Mutating a minibinder against a histidine phosphatase family protein

The target is a histidine phosphatase family protein from Bacteroidota.

Target sequence: MKIILIRHAEKPKKGDNLTCQGFNRSVKLPAIIRERYGVPGYIYVPSIGRGESTKHSRMFQTVLPLAIKYNLAINSQFKVDDSMGLAADILKKKGTVLVVWQHTAIPRIVNALGIRGTPKWPEDDYDSIWTIDFSGSKPKMKIEKENLTASESCAF

Starting binder sequence: MKRKRREADELIYFLVRLYPNRDRFPKKNFEKQMRDVLRALKVFYSKEEIKEIIEEKGGDKELFKFL

Computed backbone of the complex, before any changes:
């Protein structure tokens, strides 16, 4: 069992969504995830609010190209700050789990999964991949990178 | 009075940008997800409002078939 955690793709300094760079990253993400980890069996993003706001839709947008490519369901049952509920649900799964989340909450999720001494996710980091491997006697965390310099082009 | 901008407007814009890239995806998967996402946005907008936002963002009118 392997858990893969990434932040949403690039967001603007002001505004509510992905930049053109963030969009370009999201379209490239499926190949990177498949090549390194295989097609995930499970995808988690934070719940999107009802009413006049769709808070946290950046995480949904980031993973939507991957979900479309491989016809995958996206689980959005847990609020962004419900790290314990999310971790408990993940631990019931078998196979590869992809988590796309808010950078300040990722360390709390990793802690809830049983990793101690978790570093902070850097504020301007959209390229890191945190992995937790449960195949051994103890969970083992690594920090990897997409190594993707996503285009800033708005030409679509 | 101008309509307050919402994050849902930006999700429609994401779909507008994604539509020209549709050949990167299996057609049935793509059409299903476009339909599911656009119909879920009816929590925030009427069908007519979604069409207006698609046009405002310069989107392909073919997207209307998913509403």
């Amino acid at each position: 069992m392997k858990i893969i955690l990434i932040r949403h793709a690039e967001k603007p300094k002001k505004g509510d969504n992905l930049t053109c760079q963030g969009f370009n990253r999201s379209v490239k993400l499926p190949a990177i995830i498949r090549e390194r980890y295989g097609v995930p069996g499970y995808i988690y993003v934070p719940s999107i609010g009802r009413g006049e706001s769709t808070k946290h839709s950046r995480m949904f947008q980031t993973v939507l190209p991957l979900a479309i490519k491989y016809n995958l369901a996206i689980n959005s049952q847990f609020k962004v700050d419900d790290s314990m509920g999310l971790a408990a649900d993940i631990l019931k799964k078998k196979g590869t789990v992809l988590v796309v989340w808010q950078h300040t909450a990722i360390p709390r999720i990793v802690n809830a999964l049983g990793i101690r001494g978790t570093p902070k996710w850097p504020e301007d980091d959209y390229d890191s991949i945190w992995t937790i491997d449960f195949s051994g006697s103890k969970p083992k965390m690594k920090i990897e990178k997409e190594n993707l310099t996503a285009s800033e082009s708005c030409a679509f | 009075m101008k309509r307050k901008r919402r994050e849902a407007d930006e999700l429609i814009y994401f779909l507008v940008r994604l539509y020209p890239n549709r050949d990167r995806f299996p057609k049935k998967n793509f059409e299903k997800q476009m339909r599911d996402v656009l119909r879920a946005l009816k929590v925030f907008y009427s069908k007519e409002e979604i069409k207006e936002i698609i046009e405002e963002k310069g989107g392909d009118k073919e997207l209307f078939k998913f509403l």

All structures and binding effects described here are computed predictions, and none has been measured.

Trial 1 puts leucine in place of the binder's Lys4, a loop residue with no consistent target contact. Does this variant outperform the parent sequence, meaning the best design so far, at binding?

Prediction: No, they perform about alike, and the parent stays. Leu4 only grazes target Glu52, while binder Pro20 picks up target Phe156. Position 4 probably lies too far toward the edge for a hydrophobic side chain to help.

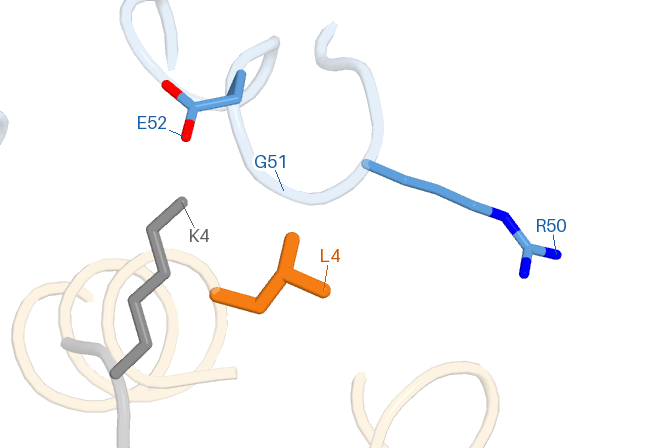
Leucine (orange) in place of Lys4 (gray) near target Arg50, Gly51 and Glu52 (blue), with the old binder overlaid on the new pose. Dashes in these pictures mark polar contacts in a single prediction; the text goes by what most predictions agree on, which may be fewer bonds.

Trial 2 puts arginine in place of Leu18, which rests against target Phe23 from the binder's first helix. Would this be a step backward?

Prediction: Yes, binding worsens sharply. The variant has no reliable placement on the target. A long, charged side chain probably suits this hydrophobic surface poorly.

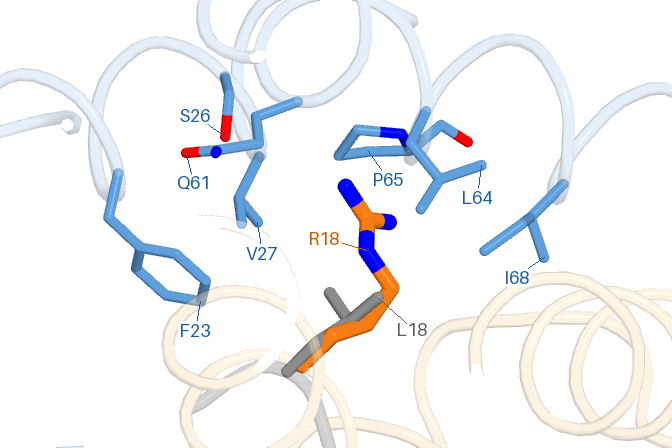
Arginine in place of Leu18, overlaid on the earlier pose near target Phe23, Leu64 and Ile68.

Trial 3 puts leucine in place of Phe30, which touches target Ile68 from the binder's second helix. Is it correct to say that this variant outperforms the parent sequence?

Prediction: Correct; it binds better, and the mutation is carried forward. Leu30 still touches Ile68 and, being smaller, may fit it more comfortably. Binder Pro20 also gains target Phe156, although that contact brings no benefit in trial 1.

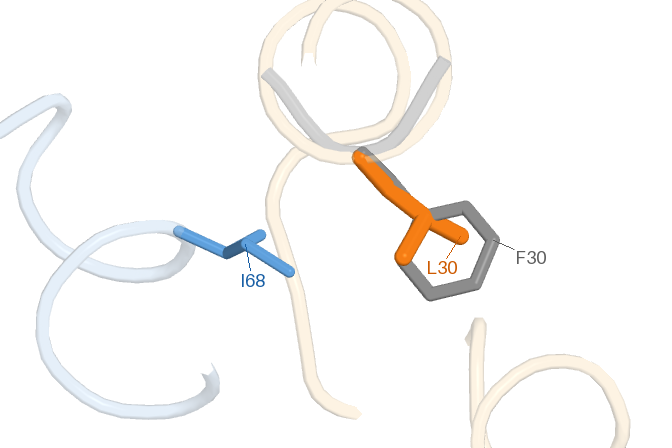
Leucine in place of Phe30 beside target Ile68.

Trial 4 puts asparagine in place of Glu7 in the binder's first helix. In the current parent, the glutamate touches target Gly49 and Thr54 and hydrogen-bonds to the backbone of target Arg50. Does the variant lose affinity?

Prediction: Yes, much affinity is lost, and no dependable bound structure emerges. Asparagine is shorter and uncharged, so it may be unable to make the same polar contacts.

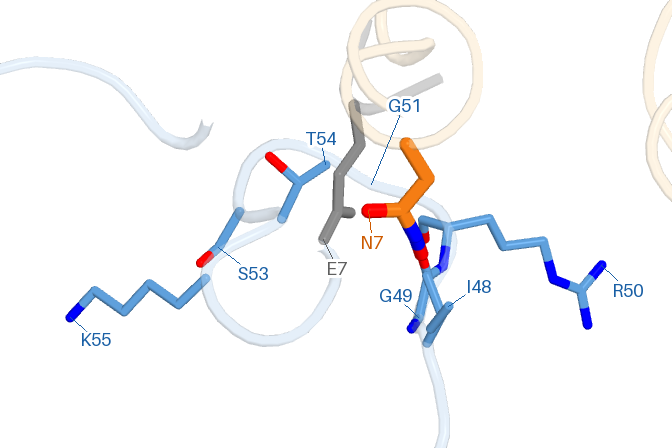
Asparagine in place of Glu7 near target Gly49, Arg50 and Thr54.

Trial 5 puts lysine in place of Pro20, which meets target Phe156 from the binder's first helix. Briefly, what does this do to binding?

Prediction: It improves it, and Lys20 joins the parent sequence. Lysine keeps the Phe156 contact while other contacts shift. Binder Leu11 gains target Gln61, and binder Leu18 gains target Leu64. Binder Glu7 and Glu10 both leave target Thr54; Glu10 also leaves target Asp16, whose negative charge now lies near that of Glu7. Removing proline may relax the helix and let it settle differently.

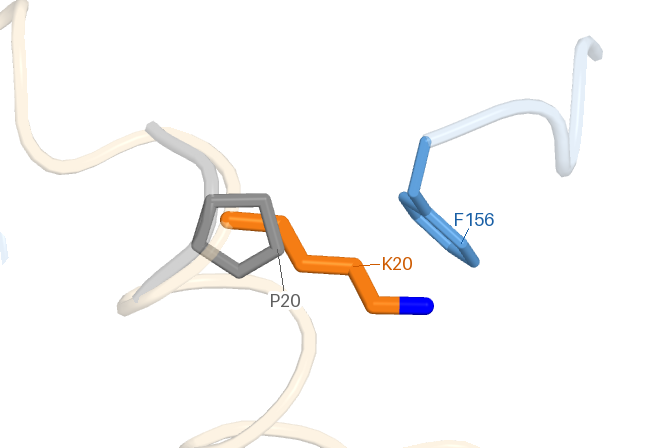
Lysine in place of Pro20 beside target Phe156.

Trial 6 puts asparagine in place of Glu10, which lies against target Asn17 from the binder's first helix. What is the call: keep, cut or indifferent?

Prediction: Cut; binding worsens greatly. Asn10 still touches Asn17, though binder Leu11 loses target Gln61. So modest a change in contacts does not explain the size of the drop; glutamate's charge or its greater tendency to form helices may matter.

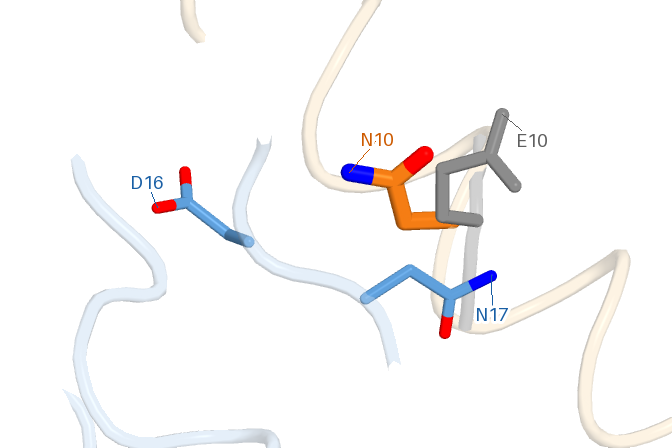
Asparagine in place of Glu10 near target Asp16 and Asn17.

Trial 7 again puts asparagine in place of the binder's Glu7, now with Lys20 present. Here the glutamate touches target Ser53 and the like-charged Asp16, and its backbone hydrogen-bonds to target Asn17 and Thr54. Does this variant outperform the parent sequence?

Prediction: No, it underperforms by a wide margin, and its position on the target is uncertain. Any relief from charge repulsion is apparently outweighed, perhaps by asparagine's shorter reach or poorer fit to a helix.

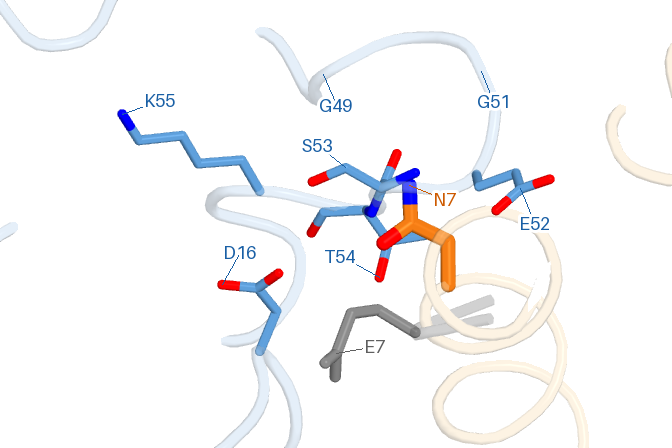
Asparagine in place of Glu7, overlaid on the earlier pose near target Asp16, Ser53 and Thr54.

Trial 8 puts isoleucine in place of the binder's Leu18, which now contacts target Phe23, Leu64 and Ile68. Would this set the binder back?

Prediction: Yes, binding becomes far weaker. Ile18 retains only Phe23. Binder Lys20 loses target Phe156, while binder Asn29 gains a hydrogen bond to the backbone of target Lys69. Isoleucine matches leucine in size but branches closer to the backbone, which suggests that shape matters here as well as hydrophobicity.

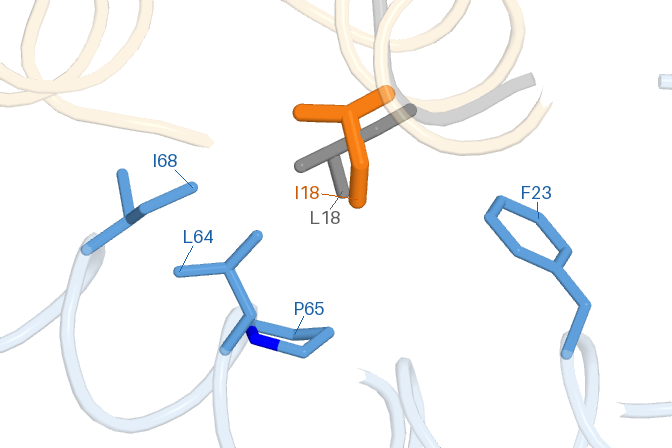
Isoleucine in place of Leu18 near target Phe23, Leu64, Pro65 and Ile68.

Trial 9 puts leucine in place of Arg17, which lies against target Cys20, Phe23 and Phe156 from the binder's first helix. Is it correct to say that this variant binds better than the parent sequence?

Prediction: Incorrect; it underperforms severely, with no trustworthy bound arrangement. Although these target residues are nonpolar, arginine's long chain and flat, charged tip may cover aromatic rings in a way that leucine cannot.

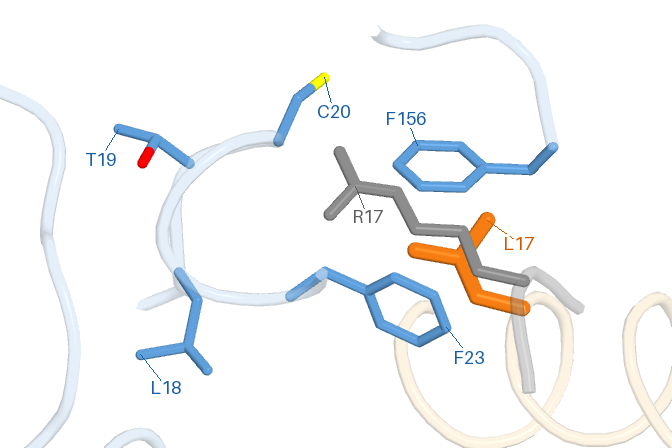
Leucine in place of Arg17 near target Cys20, Phe23 and Phe156.

Trial 10 puts leucine in place of Phe14 in the binder's first helix. The ring sits among the target's Leu18, Phe23, Gln61, Leu64 and Pro65. Does the variant lose affinity?

Prediction: Yes, the loss is large, and the binder cannot be placed with confidence. Leucine is probably too small to fill the broad, mostly hydrophobic site that the ring occupies.

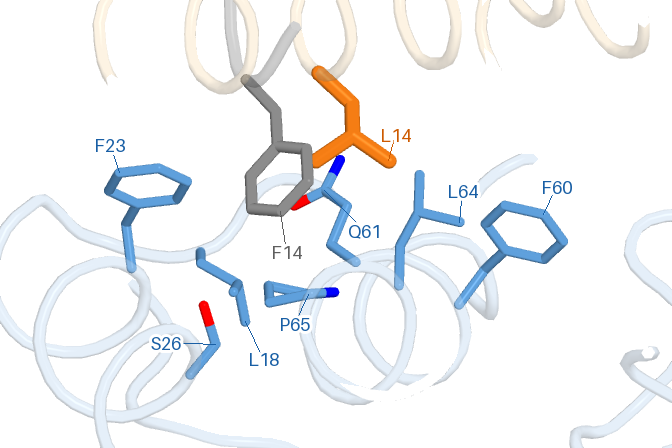
Leucine in place of Phe14 among target Leu18, Phe23, Gln61, Leu64 and Pro65.

Trial 11 puts glutamine in place of the binder's Arg17, the neighbor of target Cys20, Phe23 and Phe156. In brief, how does binding respond?

Prediction: It is strongly impaired, and the complex has no well-defined structure. Glutamine is polar but lacks arginine's length and charge, so polarity alone seems insufficient.

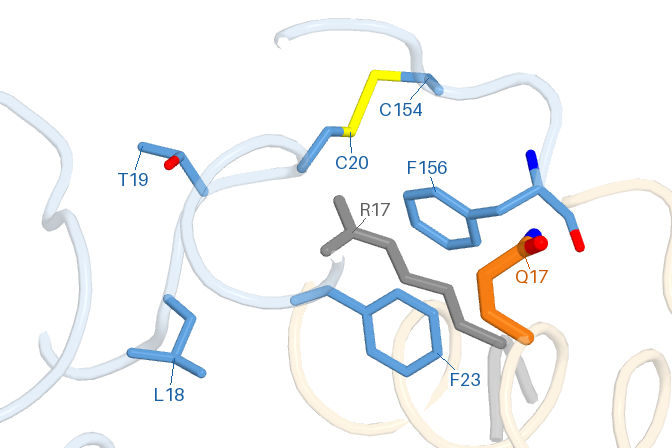
Glutamine in place of Arg17 near target Cys20, Phe23 and Phe156.

Trial 12 puts histidine in place of Phe44, which touches target Gly51 from the binder's second helix. Keep, cut or indifferent?

Prediction: Cut; binding is much worse, and where the variant sits is unclear. Glycine leaves the target's loop backbone accessible, and a phenyl ring may cover it better than a smaller, more polar ring does.

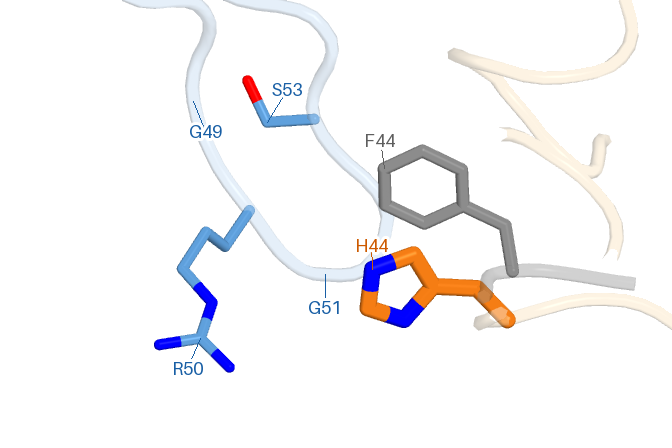
Histidine in place of Phe44, overlaid on the earlier pose near target Arg50 and Gly51.

Trial 13 puts alanine in place of Phe25, which reaches target Pro65, Ile68 and Lys69 from the loop between the binder's helices. Does this variant bind better than the parent sequence?

Prediction: No, it falls far short and finds no convincing pose. Alanine's methyl group presumably cannot span the stretch of target helix covered by the ring.

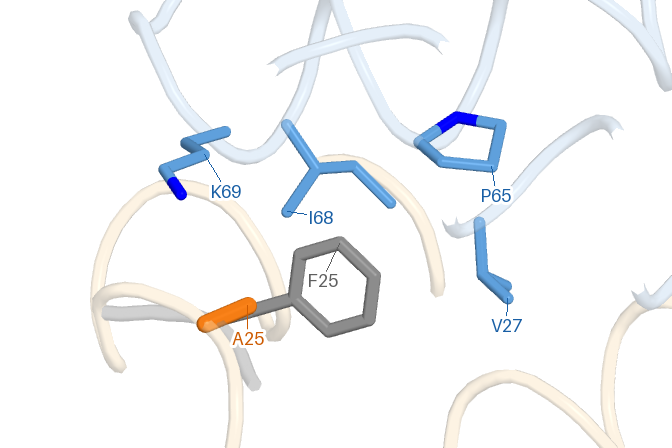
Alanine in place of Phe25, overlaid on the earlier pose near target Pro65, Ile68 and Lys69.

Trial 14 puts leucine in place of Asn29 in the binder's second helix. The asparagine touches target Ile68 and Asn71 and hydrogen-bonds to the Ile68 backbone. Would this mutation be a step backward?

Prediction: Yes, binding drops steeply, leaving no reliable picture of the new contacts. Leucine is similar in size, but its side chain cannot form the hydrogen bond, which may help position this helix.

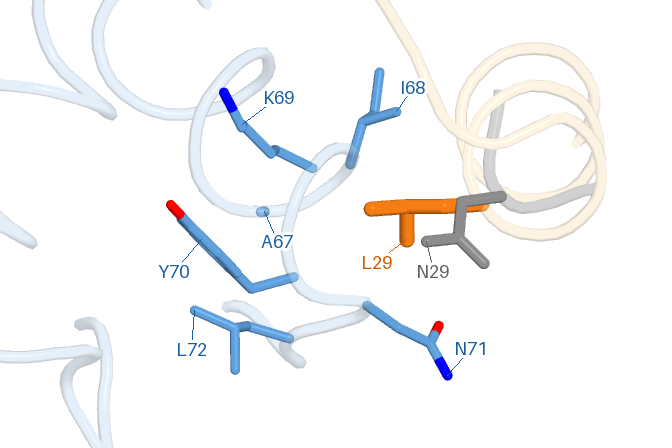
Leucine in place of Asn29, overlaid on the earlier pose near target Ile68 and Asn71.

Trial 15 puts tyrosine in place of the binder's Arg17, again at the patch formed by target Cys20, Phe23 and Phe156. Is it correct to say that this variant outperforms the parent sequence?

Prediction: Incorrect; it binds far less well, and its placement is unresolved. With leucine, glutamine and tyrosine all faring poorly, the site appears to favor arginine's combination of reach, flexibility and positive charge.

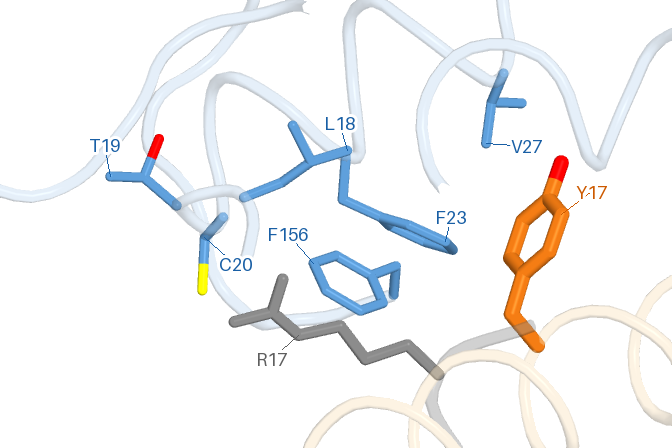
Tyrosine in place of Arg17 near target Cys20, Phe23 and Phe156.

Trial 16 puts isoleucine in place of Leu11 in the binder's first helix. The leucine touches target Gln61, and its backbone hydrogen-bonds to target Asn17. Does the variant lose affinity?

Prediction: No, it gains affinity and becomes the parent sequence. Ile11 touches target Thr54 instead, binder Glu7 gains a hydrogen bond to target Asn17, and binder Leu18 loses target Leu64. Branching near the backbone may seat this part of the helix better against the target's loops. The same substitution thus has opposite predicted effects at positions 11 and 18.

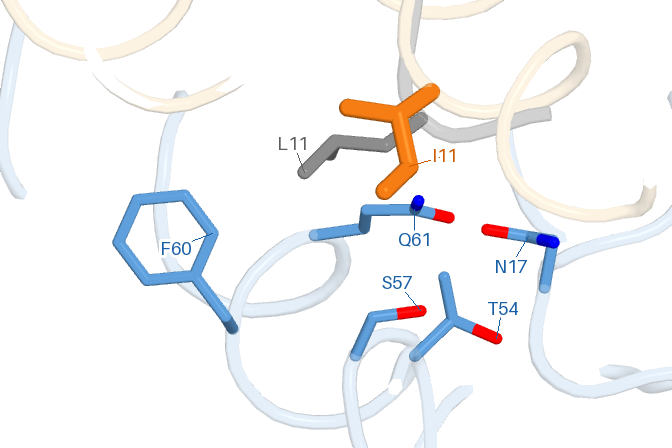
Isoleucine in place of Leu11 near target Asn17, Thr54 and Gln61.

Trial 17 puts methionine in place of the binder's Leu18, which now touches only target Phe23. Briefly, what happens to binding?

Prediction: It is heavily impaired, and no credible bound pose appears. Methionine is hydrophobic but unbranched and more flexible, which again suggests a preference for leucine's particular shape.

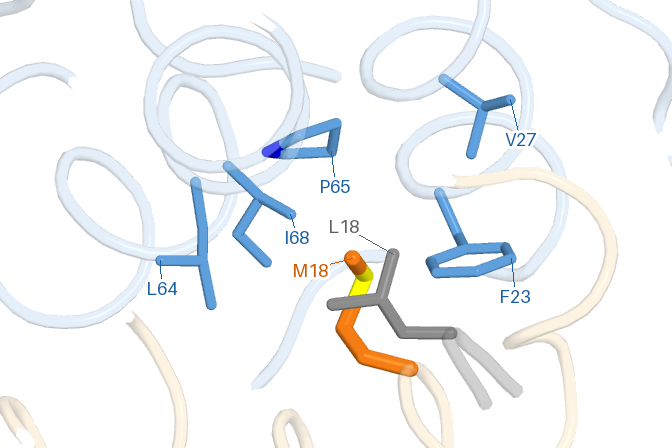
Methionine in place of Leu18 near target Phe23, Val27 and Leu64.

The best design overall comes from trial 16 and carries isoleucine in place of Leu11, lysine in place of Pro20 and leucine in place of Phe30. It is predicted to bind far better than the starting binder, and its interface is modelled with confidence.

Final binder sequence: MKRKRREADEIIYFLVRLYKNRDRFPKKNLEKQMRDVLRALKVFYSKEEIKEIIEEKGGDKELFKFL

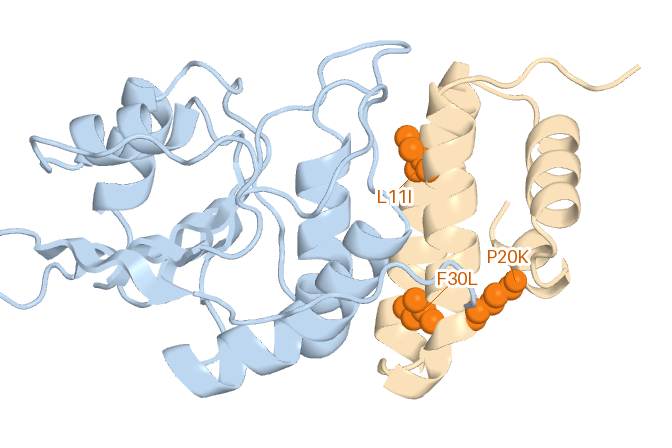
The final complex, with the target pale blue, the binder pale orange and the side chains that differ from the start as orange spheres.

Against this target, the predictions favor a binder that covers the hydrophobic surface around target Phe23, Leu64, Pro65 and Ile68 with closely fitting side chains. On the binder, that means large aromatic rings at positions 14 and 25, leucine specifically at 18, and leucine over phenylalanine at 30. Beside target Phe156, they favor arginine at binder position 17 and lysine over proline at 20.

Toward the target's loops, the preferred binder residues are glutamates at 7 and 10 near target Asn17, and isoleucine at 11 and phenylalanine at 44 near target Thr54. Binder Asn29 supplies a hydrogen bond to the target backbone at Ile68, while binder position 4 accepts either lysine or leucine.

The predictions argue against shrinking the binder's rings at 14, 25 or 44, exchanging Glu7 or Glu10 for asparagine, giving up the hydrogen bond at 29, or replacing Arg17 or Leu18, even with side chains that look chemically compatible.